# Design review: a nanobody against zebrafish Kazal-type inhibitor Spink2.5

The target is serine peptidase inhibitor, Kazal type 2, tandem duplicate 5, from *Danio rerio*; the chain shown may be one domain of it. Kazal domains are small, disulfide-bonded inhibitors of serine proteases. The binder is a nanobody, numbered sequentially along the chain shown.

Target sequence: MLAQIVLLLCLSVMATADDDCPLVPNCSRYHLPYCTKEHMPVCGTDGITYANECDLCAKMFEEKRNIILISKRGEC

Starting design: QVQLQESGGGLVQAGGSLRLSCKASGIILEDYMVTWYRQAPGKERELVALIWGEGLTYTVDSVKGRFTISRDNVQNTVYLEMNNLKPEDTAVYYCNAELLGAPLNYWGQGTQVTVSS

Structure prediction before any mutation:
């Protein structure tokens, strides 16, 4: 019960907060598409957990079809 | 020399409109992720809107429906059209251009927007 309530509240907060306060990734500091394997997860505004900021940037760089910002540091 | 030049700021009544311009020289803005930020006195710089790729845009909720970002590739200029302005929109507005995957990141000097009640 508590775990389900916490999950629902996190999803609700994510949906509302993500639209108001995302961070623009600093993609210019990387040599895309090459990323290190550092584990510094970020949650993208696309709802996907990336292992690090570089991986998020690489997805934008390769696809060029979506803007992906950082909704929060850590996993989604 | 790369330069981003913001213009179009000024004093306007609440409910009024302004169009900000970010004109670039030395780079082609179409290749960059171009972002408008704003910073009010005593506050941190905050995202307003951005444009990237073939015209993909994002606008924060607090100004969605009032502000529109656009790009004119012939003029090498990105615009921020601001309608129904409110006193809380008062800030210095900055243009940023960032190239994904290369160490190319540029800022303009900012343009003041003041909205009187």
């Amino acid at each position: 019960m508590l775990a389900q309530i916490v999950l629902l509240l996190c999803l609700s907060v994510m949906a509302t907060a993500d639209d108001d306060c995302p961070l623009v990734p600093n993609c210019s500091r990387y040599h895309l598409p090459y990323c290190t394997k550092e584990h510094m997860p970020v949650c993208g505004t696309d709802g996907i957990t990336y292992a690090n900021e570089c991986d998020l940037c690489a997805k934008m760089f390769e696809e060029k079809r979506n803007i992906i910002l950082i909704s929060k540091r850590g996993e989604c | 020399q790369v330069q981003l030049q913001e213009s179009g700021g000024g004093l306007v009544q609440a409910g009024g409109s302004l169009r900000l311009s970010c004109k670039a020289s030395g780079i082609i803005l179409e290749d960059y992720m171009v972002t408008w930020y704003r910073q009010a006195p005593g506050k941190e710089r905050e995202l307003v809107a951005l444009i990237w790729g073939e015209g993909l845009t994002y606008t924060v909720d607090s100004v969605k429906g009032r502000f529109t970002i656009s790009r004119d590739n012939v003029q090498n200029t990105v615009y921020l059209e601001m309608n129904n302005l409110k006193p809380e929109d008062t800030a210095v507005y900055y243009c940023n251009a960032e190239l994904l995957g290369a160490p190319l990141n540029y800022w303009g000097q900012g343009t003041q927007v003041t909205v009187s009640s």

## The site and the starting contacts

The poses and the verdicts on binding below are all computed, read from predicted complexes; nothing here has been measured.

The site combines short helical stretches of the target (Cys27 and Ser28; Cys57, Met60 and Phe61) with loops around Pro22 to Asn26, Tyr30 to Leu32 and Lys64 to Leu69. It is largely apolar, with exposed backbone near Cys27 and basic side chains at Lys64 and Arg65.

In the starting design, CDR2 of the binder covers the Arg65–Leu69 loop with Leu50, Trp52, Leu56 and Tyr58, and Trp52 also reaches target Met60. In CDR3, Glu98 bonds to target backbone at Cys27 and Ser28, Leu100 sits among Cys27, Met60 and Phe61, Gly101 pairs backbone to backbone with Cys27, and Asn105 bonds to Ser28. Framework Leu47 rests on Val24, while framework Asp61 lies close to target Asp20, a like charge.

Each variant is built on the best design so far, and its edits are carried forward only if predicted binding improves.

## CDR3 over Cys27 and Ser28

E98Q/A102V changes two CDR3 residues. This variant may well bind the target more tightly than the best design so far, and both edits are carried forward. Glu98 already hydrogen-bonds through its side chain to the backbone of target Cys27 and Ser28; Gln98 keeps those bonds and adds Pro25. Residue 102 stays at the margin, with slight contact to Ser28 and Tyr30. A neutral amide may suit this backbone better than a carboxylate, though the pair doesn't separate the two effects.

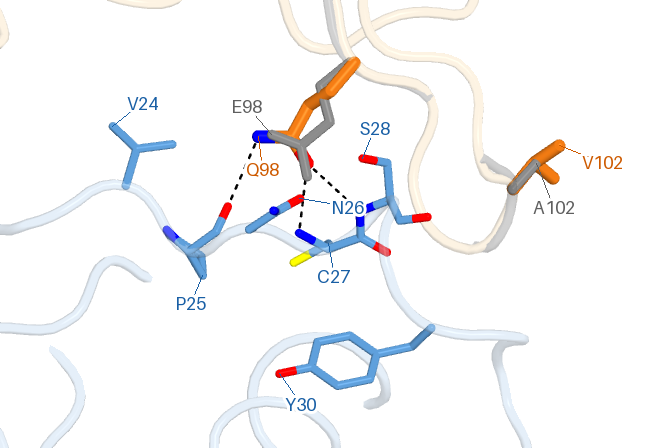
E98Q/A102V beside target Pro25, Cys27, Ser28 and Tyr30, with old side chains in gray, new ones in orange and target residues in blue. These views use one predicted model apiece and draw its polar contacts as dashes; the discussion ignores those that don't recur across predictions.

Q98Y/L100D stays in CDR3. Binding to the target is what is examined, and the predicted result is a large loss relative to the best design so far. Gln98 had been bonding to target backbone and Leu100 had been packed against Cys27, Met60 and Phe61; neither replacement is placed reliably by the model. An acidic side chain is probably a poor substitute for leucine in that apolar setting, but Tyr98 could share the blame.

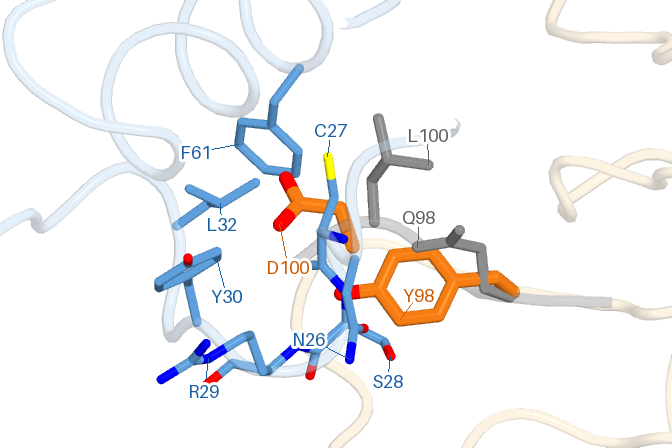
Q98Y/L100D near target Cys27, Ser28, Leu32 and Phe61.

## CDR2 along the Lys64–Ile67 loop

W52Y/P103R pairs a CDR2 edit with one in CDR3. Target binding is predicted to be greatly diminished. Trp52 lies against Met60, Lys64 and Ile67 of the target; Tyr52 retains Met60 and Ile67 but not Lys64. Arg103 gains a side-chain bond to the backbone of target Arg29, where Pro103 made only slight contact with Ser28. The smaller ring may fill the site less well, and the new bond evidently doesn't make up the predicted difference.

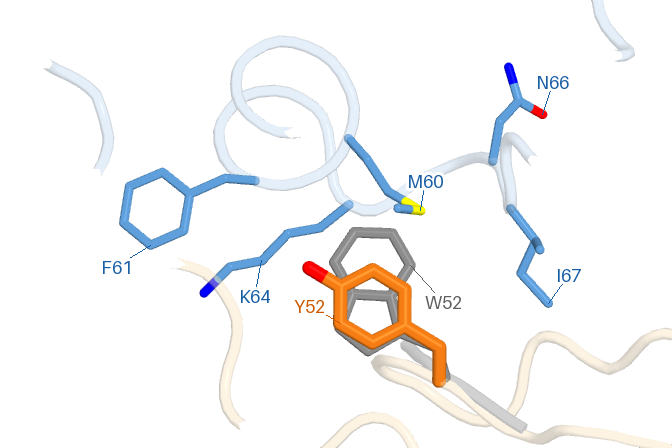
W52Y against target Met60, Lys64 and Ile67.

L56S/G101E again touches both loops. Annotation: probably a much worse binder. Leu56 packs against target Arg65, Asn66 and Ile67, and Gly101 holds its backbone bond with Cys27. Neither new residue has a dependable position in the model. Serine offers little apolar surface to replace leucine's, which may contribute, but the pair leaves the cause open.

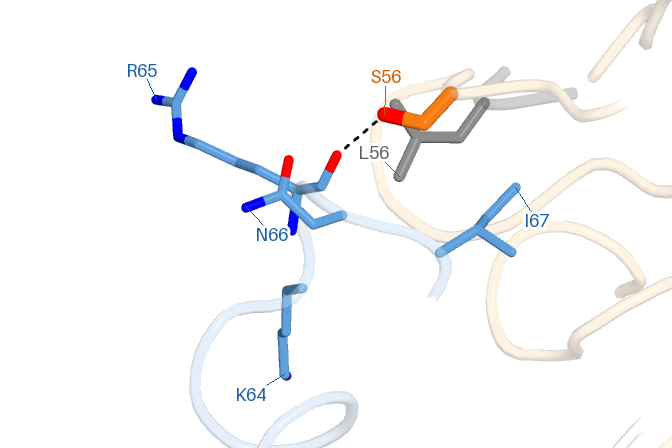
L56S near target Arg65, Asn66 and Ile67.

L56Y is a single edit in CDR2. Status: predicted affinity strongly diminished versus the best design so far. Tyr56 still packs on target Arg65 and Ile67, and its side chain gains a bond to the backbone of Arg65, but contact with Asn66 goes. Here the loss belongs to one edit. The larger, more polar side chain may fit this spot poorly despite its extra bond.

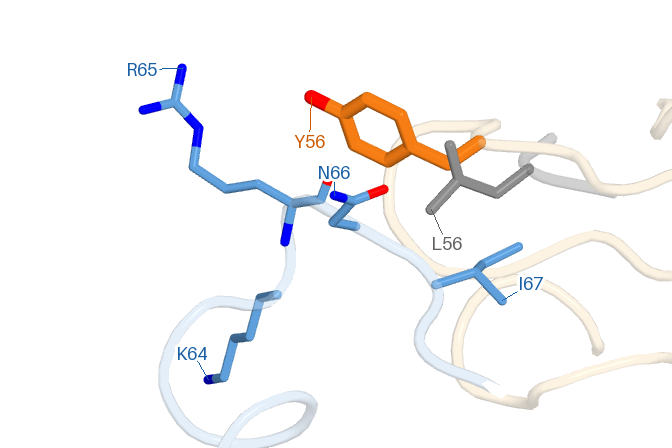
L56Y near target Arg65, Asn66 and Ile67.

L56F/P103Q puts a different ring at 56 and an amide at 103. This variant may well bind the target much less tightly than the best design so far. Leu56 gives up its place over Arg65, Asn66 and Ile67, Pro103 its light touch on Ser28, and the model settles neither replacement. Phenylalanine is apolar, so greasiness alone may not satisfy position 56; size could matter too, although Gln103 confuses the reading.

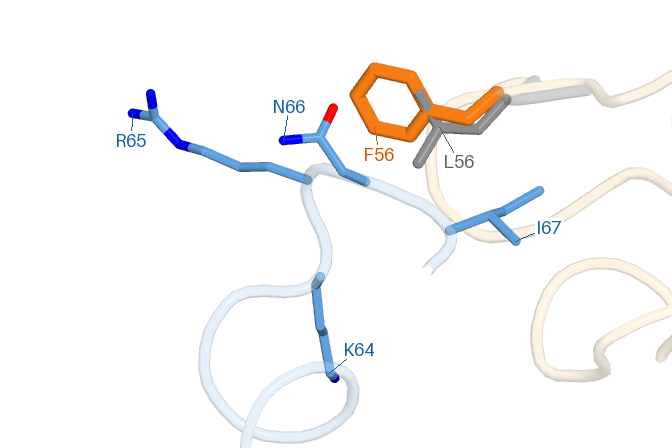
L56F near target Arg65, Asn66 and Ile67.

## Where CDR2 and CDR3 share the surface

L50D/G101R places an acid in CDR2 and a base in CDR3. For binding to the target, the predicted result is a large loss relative to the best design so far. Leu50 sits on target Val24, Ile67 and Leu69, and Gly101 pairs with the Cys27 backbone; the model gives no trustworthy placement for Asp50 or Arg101. A negative charge among those three apolar side chains is a likely problem, though not a proven sole cause.

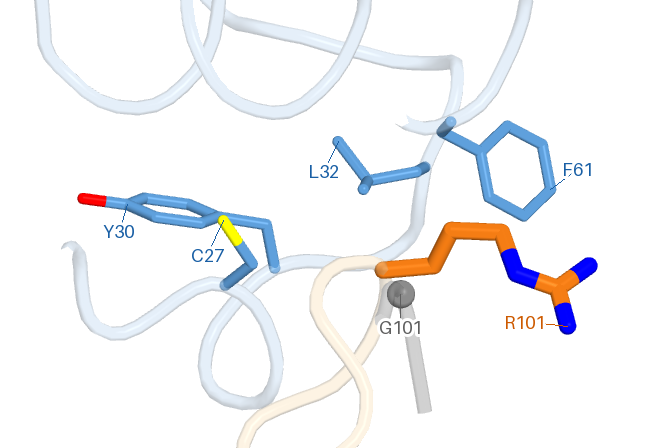
G101R near target Cys27, Leu32 and Phe61.

Y32F/Y58F removes a hydroxyl from CDR1 and another from CDR2. Target binding is predicted to be enhanced, and both edits are carried forward. Residue 32 has no steady target contact before or after. Tyr58 bonds to target Asp20 and packs on Pro22, Ile67 and Leu69; Phe58 loses the bond but keeps all the packing. The apolar ring may suit those neighbors better, yet the contacts show no clear gain, and the two edits are not separated.

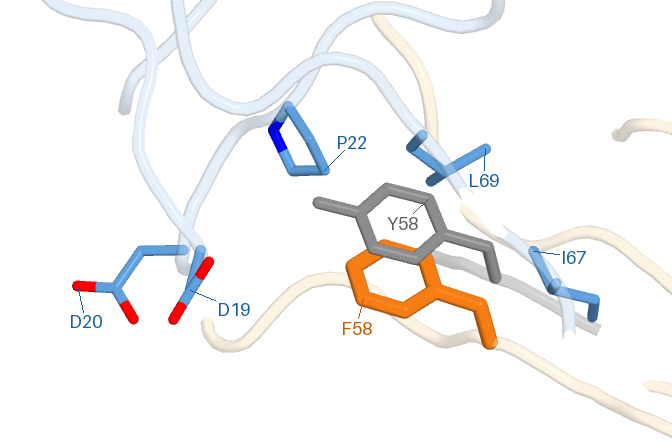
Y58F near target Asp20, Pro22, Ile67 and Leu69.

L50Y/L56I alters two CDR2 leucines. Annotation: probably a much worse binder. The whole pose shifts. Tyr50 packs on target Val24, Met60 and Ile67, no longer on Leu69, while Ile56 leaves the Arg65–Ile67 loop for faint contact with Val24 and Pro25. The added bulk at 50 may disturb the fit, but with the pose moved, the contacts can't assign the loss to either edit.

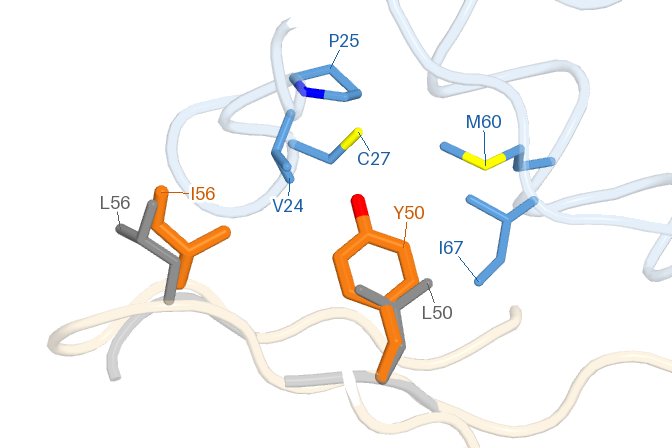
L50Y/L56I near target Val24, Pro25, Met60 and Ile67.

## The CDR3 turn beside Phe61

T57I/G101Y edits the edge of CDR2 and the CDR3 turn. Status: predicted affinity strongly diminished versus the best design so far. Residue 57 grazes target Ile67 both before and after. At 101 the change is greater: the backbone bond with Cys27 disappears, and Tyr101 packs on Phe61 instead. That aromatic contact may be a poor exchange for the lost bond.

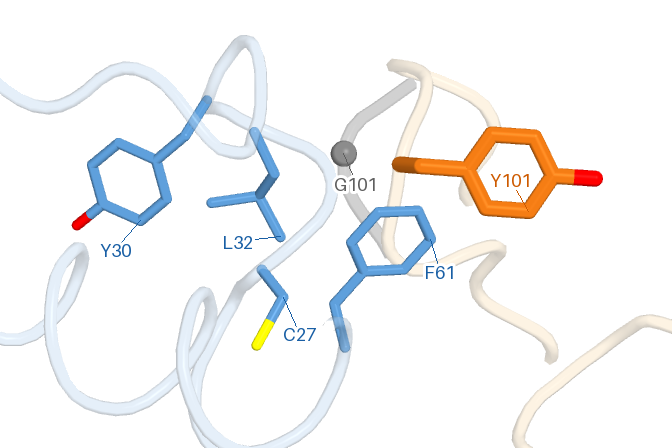
G101Y near target Cys27, Leu32 and Phe61.

G101R/L104K adds two basic side chains to CDR3. This variant may well bind the target much less tightly than the best design so far. Arg101 makes backbone and side-chain bonds to the backbone of target Leu32 and packs on Leu32 and Phe61, and the binder's Trp52 also gains Phe61. Residue 104 still only brushes Ser28. What is missing is Gly101's bond with Cys27, which may count for more than the additions.

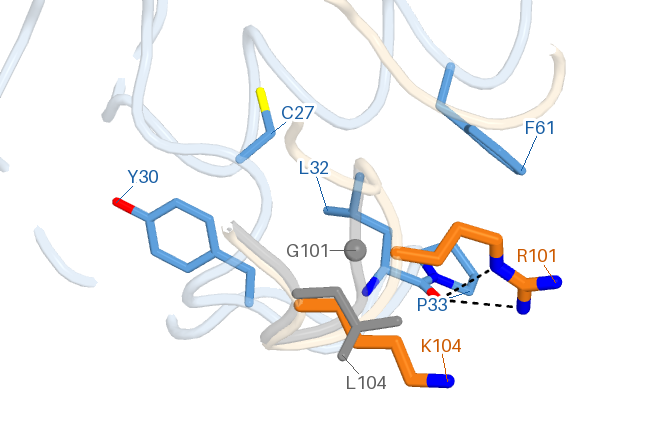
G101R/L104K near target Cys27, Leu32 and Phe61.

L56K/L100M replaces one leucine in each loop. For binding to the target, the predicted result is a large loss relative to the best design so far. Lys56 keeps only Ile67 of the three target residues Leu56 covered, and Met100 keeps Cys27 and Met60 but not Phe61. Lysine's positive charge is probably unwelcome near target Arg65, though the methionine may also cost something.

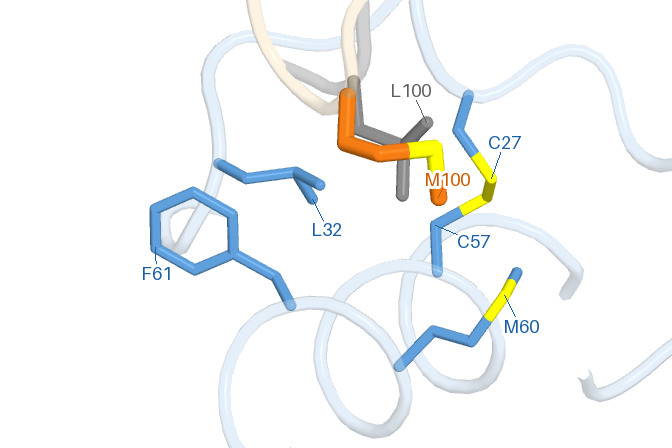
L100M near target Cys27, Met60 and Phe61.

W52F/G101D changes the CDR2 tryptophan and the CDR3 glycine. Target binding is predicted to be greatly diminished. Phe52 packs on target Met60, Lys64 and Ile67, so its own contacts look intact. Asp101, however, trades the Cys27 backbone bond for packing on Phe61, and the binder's Phe58 loses Ile67. The contacts point toward position 101, without clearing Phe52.

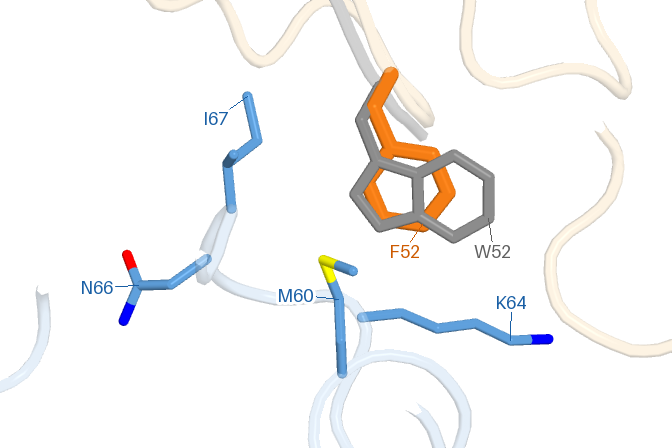
W52F near target Met60, Lys64 and Ile67.

L100G strips the side chain from a single CDR3 position. Annotation: probably a much worse binder. Leu100 packs on target Cys27, Met60 and Phe61; Gly100 has only weak contact with Cys27, Leu32 and Phe61, although the binder's Trp52 picks up Phe61. With no other edit present, the loss likely reflects the missing apolar side chain.

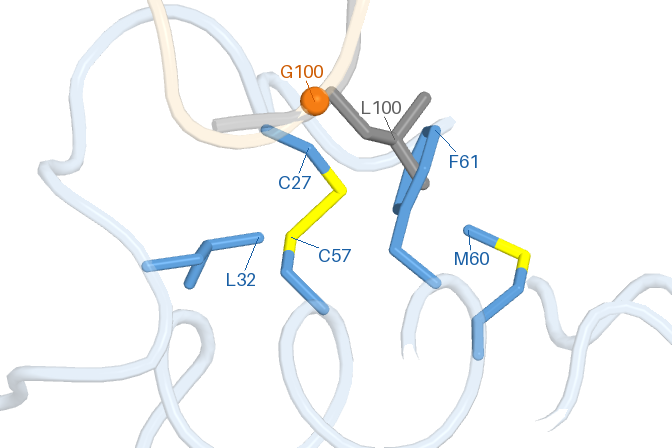
L100G near target Cys27, Met60 and Phe61.

## The CDR3 margin by Ser28 and Tyr30

P103R is a single edit in CDR3. Status: predicted affinity diminished versus the best design so far, plainly but not drastically. Both proline and arginine make only slight contact with target Ser28, so the contacts don't explain the drop. W52Y/P103R fell further, which hints that Tyr52 added to that loss, although the two variants have different backgrounds.

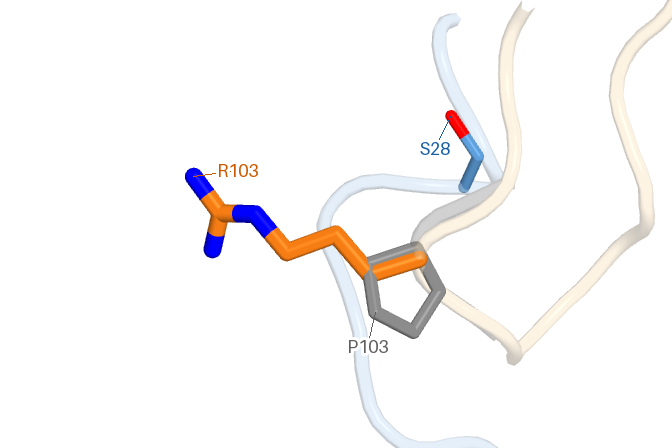
P103R near target Ser28.

G101D/P103L changes two nearby CDR3 residues. This variant may well bind the target much less tightly than the best design so far. Gly101 had its Cys27 backbone bond and Pro103 its slight contact with Ser28; the model is unsure of both new residues. Loss of the glycine bond is a reasonable suspect, but Leu103 can't be excluded.

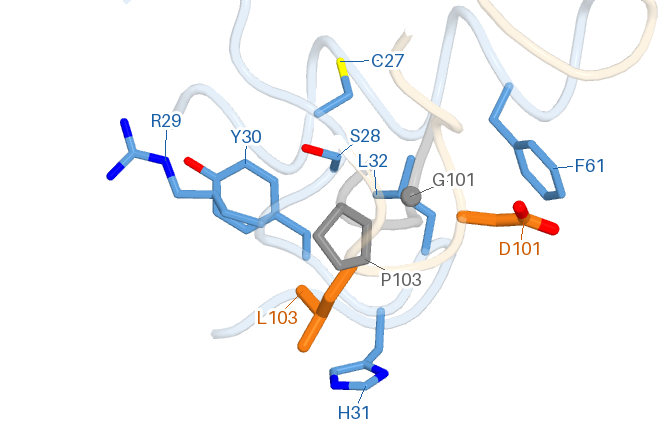
G101D/P103L near target Cys27, Ser28, Leu32 and Phe61.

V102A returns one CDR3 residue to its starting identity. For binding to the target, the predicted result is a gain over the best design so far, and the edit is carried forward. Val102 lightly touches target Ser28 and Tyr30; Ala102 touches both just as lightly, plus Cys27. The smaller side chain may sit more easily at this margin. It also suggests that the earlier gain with E98Q didn't depend on valine.

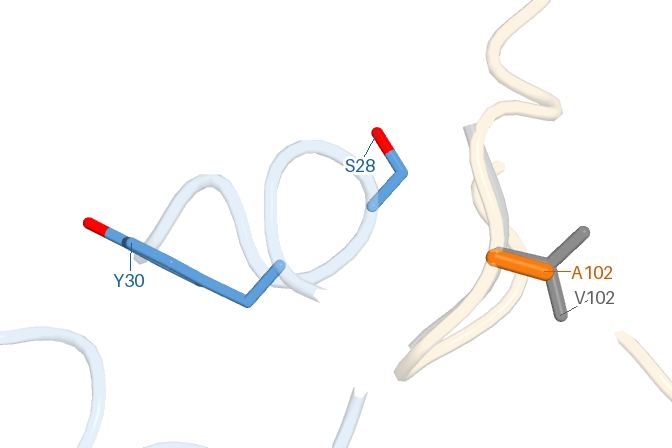
V102A near target Ser28 and Tyr30.

Q98T/P103Q edits two polar-facing CDR3 positions. Target binding is predicted to be greatly diminished. Gln98 bonds to the backbone of target Pro25, Cys27 and Ser28, whereas the model can't fix a position for Thr98 or Gln103. Threonine is shorter than glutamine and may not reach the same backbone, though Gln103 is a second possible cause.

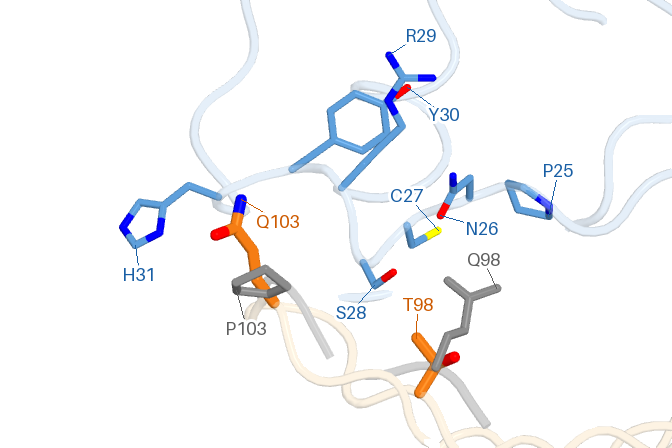
Q98T/P103Q near target Pro25, Cys27, Ser28 and Arg29.

## Leu56 over Arg65 and Ile67

L56I swaps one apolar CDR2 side chain for another. Annotation: probably a worse binder, by a clear margin but less than L56Y. Ile56 stays on target Arg65 and Ile67 and loses Asn66. Leucine and isoleucine are equal in size and similar in polarity, so side-chain shape may matter here.

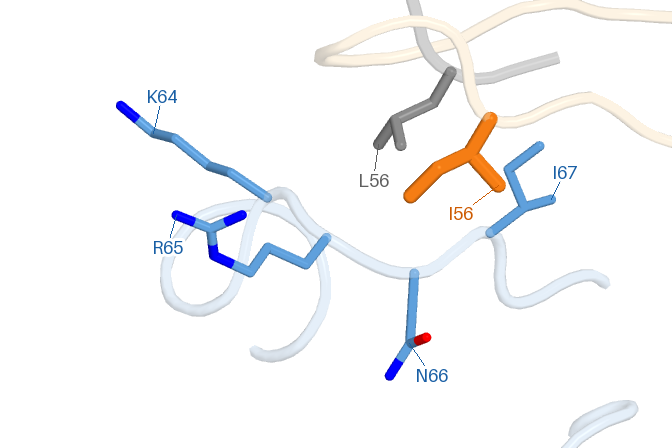
L56I near target Arg65, Asn66 and Ile67.

## The resulting design

The overall best is the design that emerged with V102A. It differs from the start by Y32F/Y58F/E98Q, with alanine back at 102, and is predicted to bind far better than the start. The model is confident in its interface.

Final design: QVQLQESGGGLVQAGGSLRLSCKASGIILEDFMVTWYRQAPGKERELVALIWGEGLTFTVDSVKGRFTISRDNVQNTVYLEMNNLKPEDTAVYYCNAQLLGAPLNYWGQGTQVTVSS

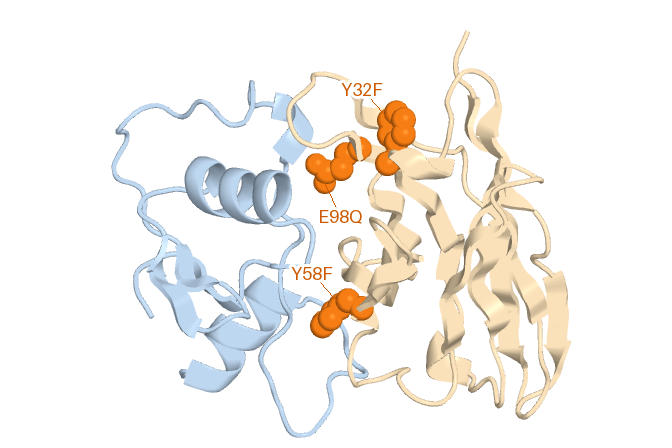
The whole final complex, with the target in pale blue, the binder in pale orange and the side chains that differ from the start as orange spheres.

## What this target wants from a binder

The predictions favor apolar CDR2 side chains over the target's Ile67 loop. Leu56 is the best supported: tyrosine and isoleucine each lose on their own, and serine, phenylalanine and lysine lose in pairs. Leu50 and Trp52 also look worth keeping, but every edit there came with a partner. Phe58 fits the patch at Pro22, Ile67 and Leu69, although its gain arrived together with Y32F.

In CDR3, the predictions favor leucine at 100, filling the space between Cys27, Met60 and Phe61; removing its side chain is costly by itself. Gln98 should keep a neutral side chain able to bond to the backbone of Pro25, Cys27 and Ser28. Glycine at 101 keeps its backbone bond with Cys27, and acidic, basic and aromatic replacements all coincide with large predicted losses, always alongside another edit. Small Ala102 is favored over valine, and Pro103 over arginine.

The things to avoid are charge in the apolar patches, bulk at 101, and trading an established contact for a new one on the strength of contact count alone: several variants gain bonds or packing and are still predicted to bind worse. Asn105, which bonds to Ser28, and Asp61, close to Asp20, were never edited, so their value remains open.